# Mutating a nanobody against a DUF434 domain-containing protein

The starting design is a 116-residue nanobody (VHH) that rests its CDR2, CDR3 and part of its framework against a mostly helical patch of a DUF434 domain-containing protein.

Target sequence: MHLNDQALFSGEPLLRLRDAVYEFCWLLNRGYARHSVMQLVGDHHQLVKRQRLAISRAACSNTSRELRKTTCLQIEQIKDRQLVIDGFNLIISVETAMAGGLLLRCCDGCIRDIAGIHGTYRLVHETRQAIELIGNVLQAFSPASVLWLFDKPVSNSGRLAEMVRDIATVHHWNWQAELIDNPDQVIRNSGKVAITSDSAILDGGVQWVNLGAYLTTNHFHESWLIDFSDVLNEPE

Starting nanobody: QLQLVESGGGLVQAGGSMRLSCAASGSIISYIMGWHRQAPGKQRELVAAIGDNVTVYDDSVKGRFTISRDNTKNTVYLQMNSLKVEDTAVYYCARFMLSRFAREYWGQGTQVTVSS

Predicted complex (target, then binder):
Amino acid sequence: MHLNDQALFSGEPLLRLRDAVYEFCWLLNRGYARHSVMQLVGDHHQLVKRQRLAISRAACSNTSRELRKTTCLQIEQIKDRQLVIDGFNLIISVETAMAGGLLLRCCDGCIRDIAGIHGTYRLVHETRQAIELIGNVLQAFSPASVLWLFDKPVSNSGRLAEMVRDIATVHHWNWQAELIDNPDQVIRNSGKVAITSDSAILDGGVQWVNLGAYLTTNHFHESWLIDFSDVLNEPE
Amino acid sequence: QLQLVESGGGLVQAGGSMRLSCAASGSIISYIMGWHRQAPGKQRELVAAIGDNVTVYDDSVKGRFTISRDNTKNTVYLQMNSLKVEDTAVYYCARFMLSRFAREYWGQGTQVTVSS
């Protein structure tokens, strides 16, 4: 957990962040590039780096939001489907929830962390529990298979893939785990049902399941969740 | 009611230059002023925007176009250099403020045509 997050993401700063997310979405809908939107909105509210990251992850255009909504499956629809998991994206968000870290409910309904990977990842004591929870939830709905993809250059990706395989063997789950150089492209082209909150993947029009939202509703009652999903619903 | 009037458009040869002006009937101080364009059959898109301490450009025009303003004349300019045929569009001036309650205002547009 980042030491200053309480000060940055509560009280009056949070009210400014809700306005900032609204404005971010507004500018995206007018064709502004994300970096330009960040300059305009971030400078206007004098936001610091963590706050800028949060509003950027929370906001999306109406076109993107509608696409993601129409391609999103309910979790019950994974029966007999082949799934592909964006490994780090999902595991880090679940680990964050278990550790009581900050999560965002974004304008598209996705749950996102602001932990950030910059080519480094380390296993934590929550890691095994996170994978087992994900598996128990998914397998209750009887998917045909699950493929976990991990970005090969990220540190400890091999150890994480081995842990995934180990857990699958113990539970007799039909899982595979692979290290790969461009997971985003592979997921977009796989023809499988994706488990991810990554905007670039979802905007490729893949079928997907919002597992993060399912988990926060059904399993993570003590997580720190900041909700931006209703910023666009305020009256004129 | 605020009015925005664009001028300076016309026909120009590829590689040439042109300067657009947008005269506002009221103050532009503390607002964001923007230039947008719409080519036939396409959606309106950002070209450039300028606020008190910030200037942004679409990637397709960066290095070729410069947005500026004169607060005493309530006028915004777009200097367009090294023009390409794909810059052909109706160019619109806009004024807005970052606020849930602020109203955006648009001009009627000025045609820019770049011939090869």

Nothing here has been assayed: the structures and all effects on binding are computed predictions. Residues are numbered sequentially along each chain, without an antibody numbering scheme.

The nanobody's His36, Leu46, Ala49 and Phe96 gather around target Tyr32, while Val54 and Val56 in CDR2 lie against target Gln39 and Leu40. In CDR3, Phe96 also meets target Trp26 and Leu27, and Leu98 sits among target Glu23, Leu27, Val41 and His44. Salt bridges join binder Arg100 to target Glu234 and binder Glu104 to target Arg30.

Each mutant is made from, and compared with, the best design so far, called the parent.

## R100E

In the R100E mutant, the binder's predicted hold on the target is much weaker. Besides pairing with target Glu234, Arg100 in CDR3 leans on target Tyr22 and hydrogen bonds to the backbone of target Val231. Glutamate reverses the charge next to an acidic stretch of the target, so repulsion is a likely cause, although the mutant cannot be placed reliably enough to show it.

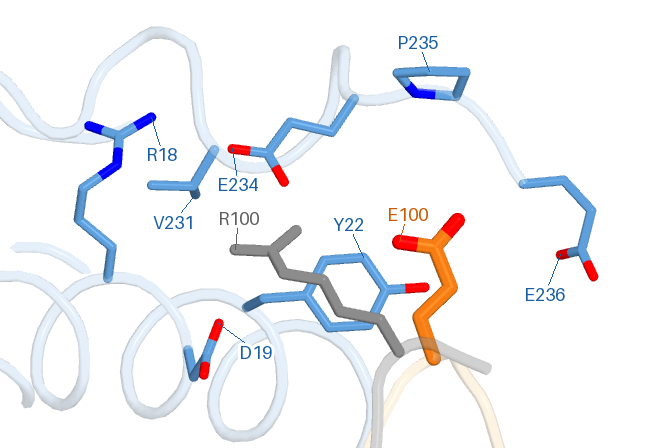
R100E laid onto the parent's pose, with the old side chain in gray, the new one in orange, and target residues including Tyr22, Val231 and Glu234 in blue. In every panel, a dashed line is a polar contact in that particular model; the text counts only contacts that most of the models share.

## R100W

With R100W, predicted binding weakens. Tryptophan might seem a good partner for target Tyr22, but it cannot replace arginine's salt bridge to target Glu234. No dependable pose emerges, so we can only infer that aromatic bulk is a poor substitute for a flexible, positively charged side chain here.

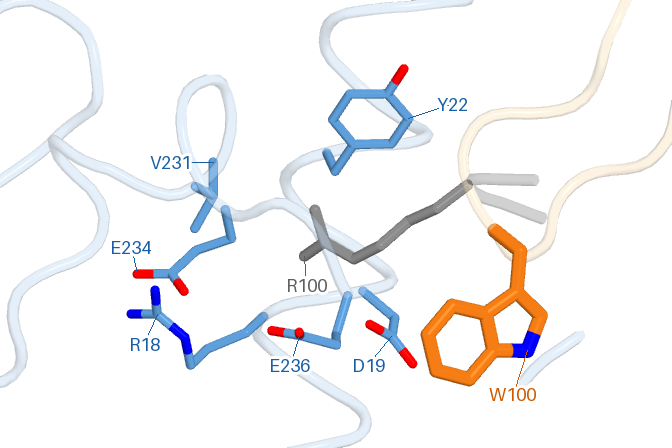
R100W beside target residues including Tyr22, Val231 and Glu234.

## V54M

For the binder carrying V54M, modelled association is less favorable than for the parent. Val54 in CDR2 touches target Gln39 and Leu40, whereas methionine keeps only Leu40. Binder Ala49 also loses touch with target Tyr32, though binder Glu104 gains packing against target Arg30. The longer, more flexible side chain probably fits this helix surface less neatly than compact valine.

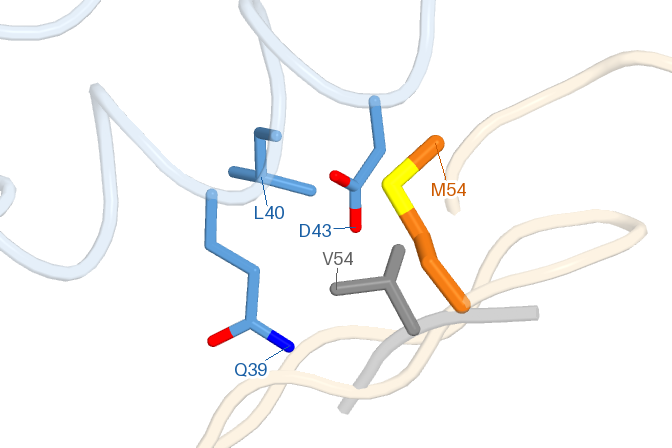
V54M with target Gln39, Leu40 and Asp43.

## E104D

With E104D present, the binder's hold is expected to stay about the same. Like glutamate, aspartate at this CDR3 position lies against target Trp26 and forms a salt bridge with target Arg30. Binder Ala102 also comes into contact with that tryptophan. The shorter acid appears to do the same job, and the parent keeps Glu104.

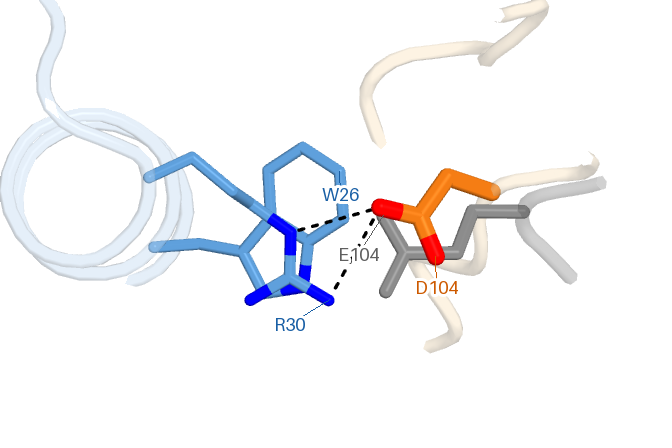
E104D with target Trp26 and Arg30.

## R100L

Taken alone, R100L is predicted to make the nanobody bind less tightly than the parent. Leucine can mimic the greasy stem of arginine, but its side chain offers neither a charge for target Glu234 nor a hydrogen bond for target Val231. The pose is uncertain, yet the result fits the idea that arginine's polar tip matters.

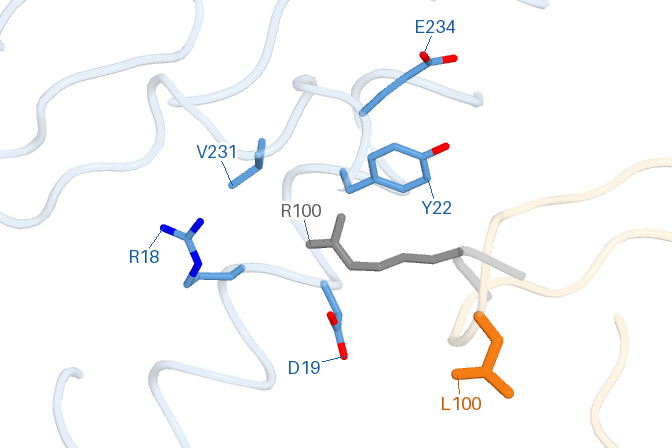
R100L near target residues including Tyr22, Val231 and Glu234.

## E104G

In the E104G mutant, the computed grip on the target is weaker. Glycine removes the side chain that covers target Trp26 and pairs with target Arg30, and it also loosens the backbone. With no trustworthy pose, lost packing, lost charge and added flexibility cannot be told apart as causes.

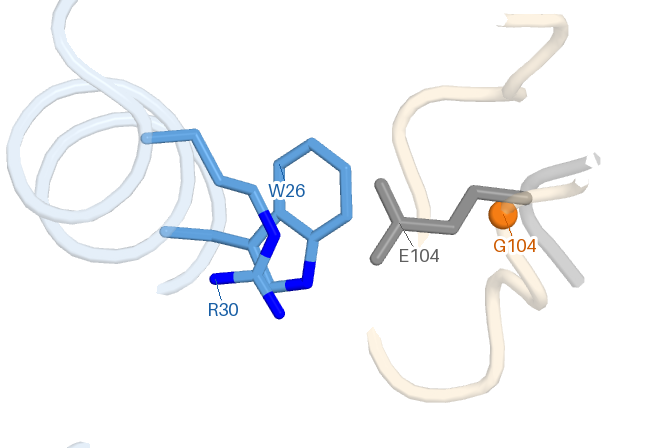
E104G with target Trp26 and Arg30.

## S99G

With S99G, predicted binding improves greatly. Ser99 in CDR3 only grazes target Glu23, whereas Gly99 hydrogen bonds to it through the backbone. Glycine can adopt conformations that are awkward for other residues, which plausibly lets the loop turn its backbone toward the acid.

The changes spread beyond CDR3. Binder Ile32 now meets target Leu40, and target Asp43 gains a backbone hydrogen bond from binder Asn53 and packing from binder Val54. In exchange, binder Leu98 lets go of target Val41, and binder Arg100 eases off target Tyr22. This mutant becomes the parent.

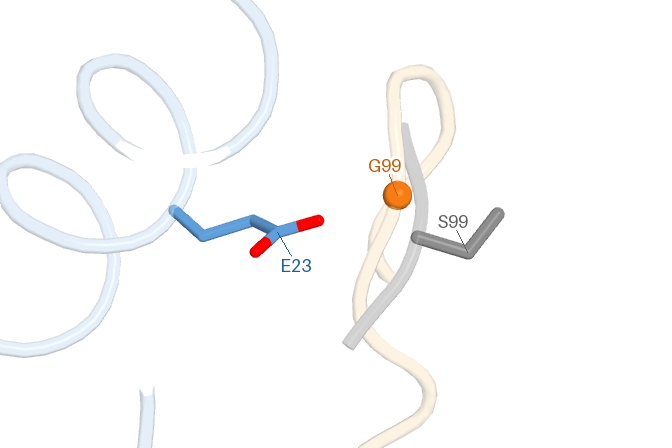
S99G with target Glu23.

## E104Y

For the binder carrying E104Y, predicted association is strongly disfavored relative to the S99G parent. Tyrosine gives up the salt bridge but lies against target Trp26, Arg30 and Tyr32, hydrogen bonding to the last, and binder Arg100 regains target Tyr22.

Elsewhere, however, binder His36 loses its packing against target Tyr32, and binder Asn53 loses its hydrogen bond to target Asp43. The large ring may be making its own contacts at the expense of the wider fit, so a well-connected side chain is no guarantee of a better design.

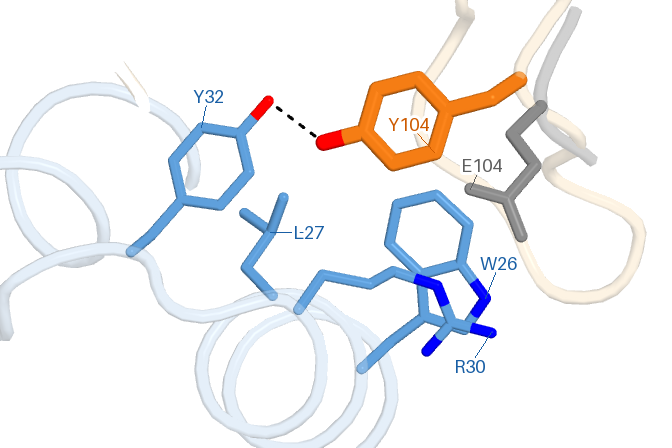
E104Y among target Trp26, Leu27, Arg30 and Tyr32.

## E104I

Once E104I is present, the binder's hold is expected to tighten. Isoleucine also gives up the salt bridge to target Arg30, but keeps target Trp26 and adds target Tyr32. A compact hydrophobic side chain plausibly suits these aromatic rings without the crowding that tyrosine may cause.

The nanobody shifts as well. Its Ile32 reaches target His44, and its Asn53 trades the backbone hydrogen bond to target Asp43 for packing and a hydrogen bond with target Gln46. Binder Val54 leaves target Gln39 and Leu40. Some of the gain may come from this reseating. The parent now carries S99G and E104I.

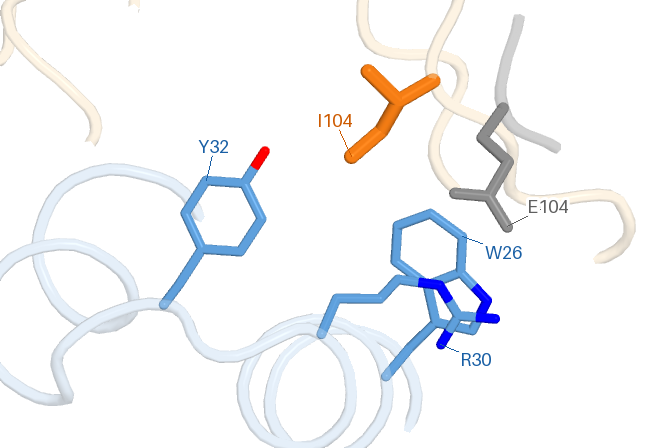
E104I with target Trp26, Arg30 and Tyr32.

## R100H

As the only change to this parent, R100H is predicted to give looser binding. By now, binder Arg100 merely brushes target Tyr22, Glu234, Pro235 and Glu236. Histidine settles against target Glu234, and binder Val54 regains target Leu40, so the contacts do not explain the decline. Perhaps arginine's charge attracts the target's acidic tail even without a fixed salt bridge, which a mostly neutral histidine would do poorly.

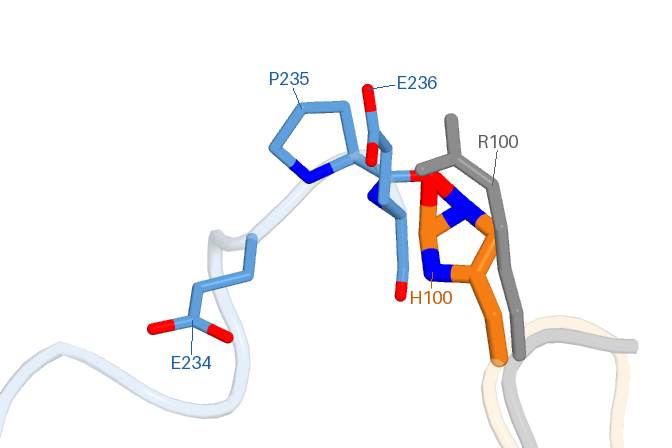
R100H with target Glu234, Pro235 and Glu236.

## Y31K

In the Y31K mutant, the modelled hold on the target is essentially unchanged. Neither tyrosine nor lysine at this CDR1 position makes a lasting contact with the target, which may be why such a different side chain is tolerated. The parent keeps Tyr31.

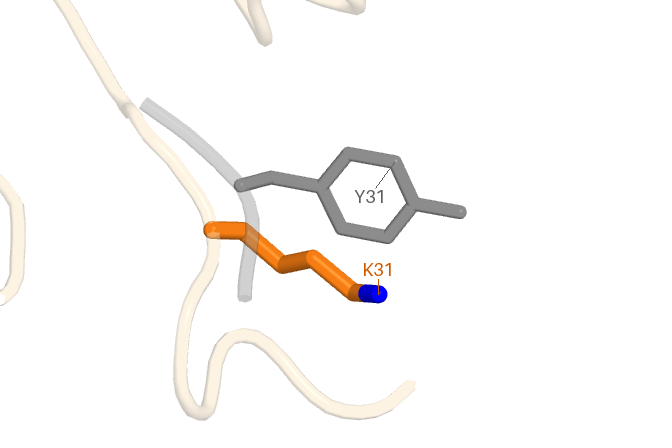
Y31K, with no target residue close enough to be drawn.

## M97K

With M97K, computed binding weakens. Neither side chain at this CDR3 position engages the target consistently, but the neighboring binder Phe96 loses its contact with target Leu40. Methionine may help support the loop's shape in a way that charged lysine does not.

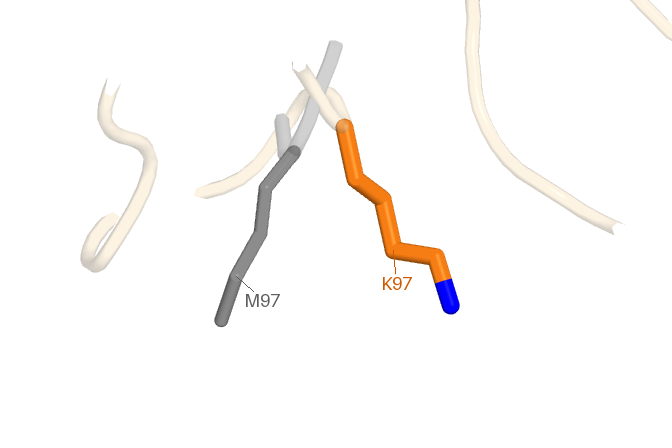
M97K, with no target residue near enough to appear.

## L98V

For the binder carrying L98V, association is predicted to be less favorable than for the parent. Both leucine and valine sit against target Glu23 and His44, so the contact partners alone do not account for it. Valine is shorter and branches closer to the backbone, and it may fill the space between the target's helices less well.

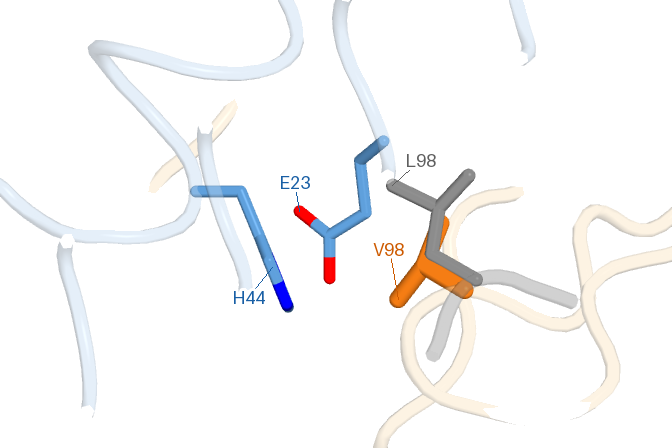
L98V with target Glu23 and His44.

## F101D

With F101D in place, the binder's grip is expected to hold steady. Phe101 in CDR3 touches target Glu236 in the starting design but has no stable partner in the current parent, and aspartate finds none either. Binder Arg100 recovers its packing against target Tyr22 and its hydrogen bond to the backbone of target Val231, without a clear net benefit. The mutation is not kept.

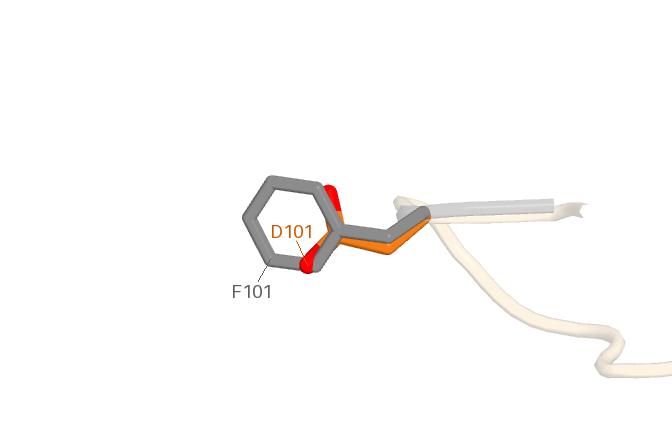
F101D, with no target residue within drawing range.

## I32E

Taken alone, I32E is predicted to leave the nanobody binding far less tightly than the parent. Ile32 in CDR1 rests against target His44, while the glutamate mutant has no convincing pose. A likely reason is the cost of pulling a charged group out of water and into a partly hydrophobic spot near target Leu40.

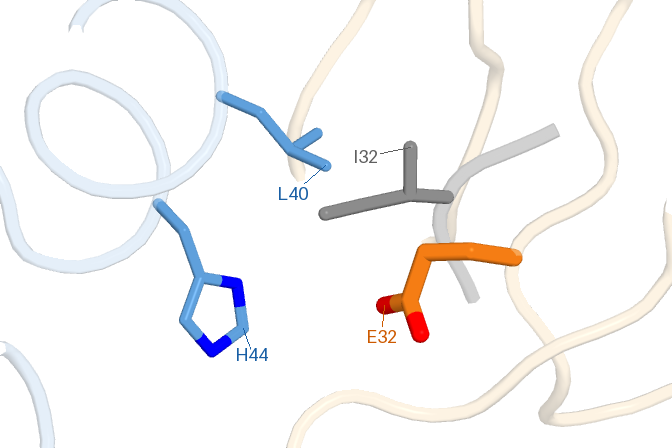
I32E with target Leu40 and His44.

## F96I

In the F96I mutant, the predicted hold is about the same as the parent's. Phe96 in CDR3 contacts target Leu27, Tyr32 and Leu40, while isoleucine only skims the latter two. Binder Leu98 picks up target Leu27, which may compensate. The parent keeps Phe96.

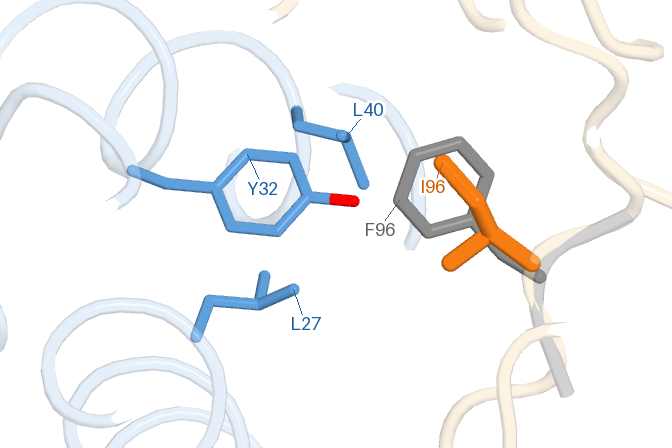
F96I with target Leu27, Tyr32 and Leu40.

## S99G and E104I together

The best design overall carries S99G and E104I. It is predicted to bind far better than the starting nanobody, and its interface is modelled with confidence.

Final nanobody: QLQLVESGGGLVQAGGSMRLSCAASGSIISYIMGWHRQAPGKQRELVAAIGDNVTVYDDSVKGRFTISRDNTKNTVYLQMNSLKVEDTAVYYCARFMLGRFARIYWGQGTQVTVSS

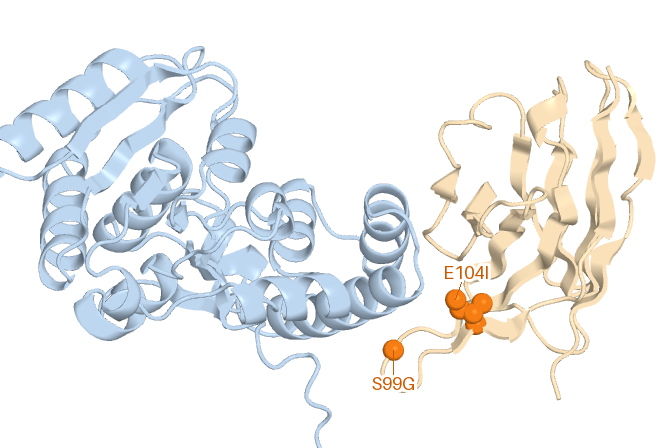
The whole final complex, with the target in pale blue, the binder in pale orange, and the S99G and E104I changes as orange spheres.

## What this target wants from a binder

The predictions favor close packing around target Trp26, Tyr32 and Leu40. Binder Ala102 and Ile104 cover the tryptophan, binder His36, Leu46, Phe96 and Ile104 surround the tyrosine, and binder Leu46, Val56 and Phe96 meet the leucine. Nearby, binder Ile32, Val54 and Leu98 gather at target His44. Hydrogen bonds link binder His36 to target Tyr32, binder Asn53 to target Gln46, and the backbone of binder Gly99 to target Glu23.

On the binder, the favored choices are glycine at 99 and a medium-sized hydrophobic residue, isoleucine, at 104, even at the price of a salt bridge. Arginine at 100 fares better than every replacement tried, although it is only loosely engaged in the final pose. The predictions also favor keeping Ile32, Val54, Met97 and Leu98, while positions 31, 96 and 101 each tolerate the one substitution tried.

They argue most strongly against glutamate at binder position 32 or 100 and bulky tyrosine at 104. They also disfavor methionine at 54, lysine at 97, a shorter valine at 98 and glycine at 104.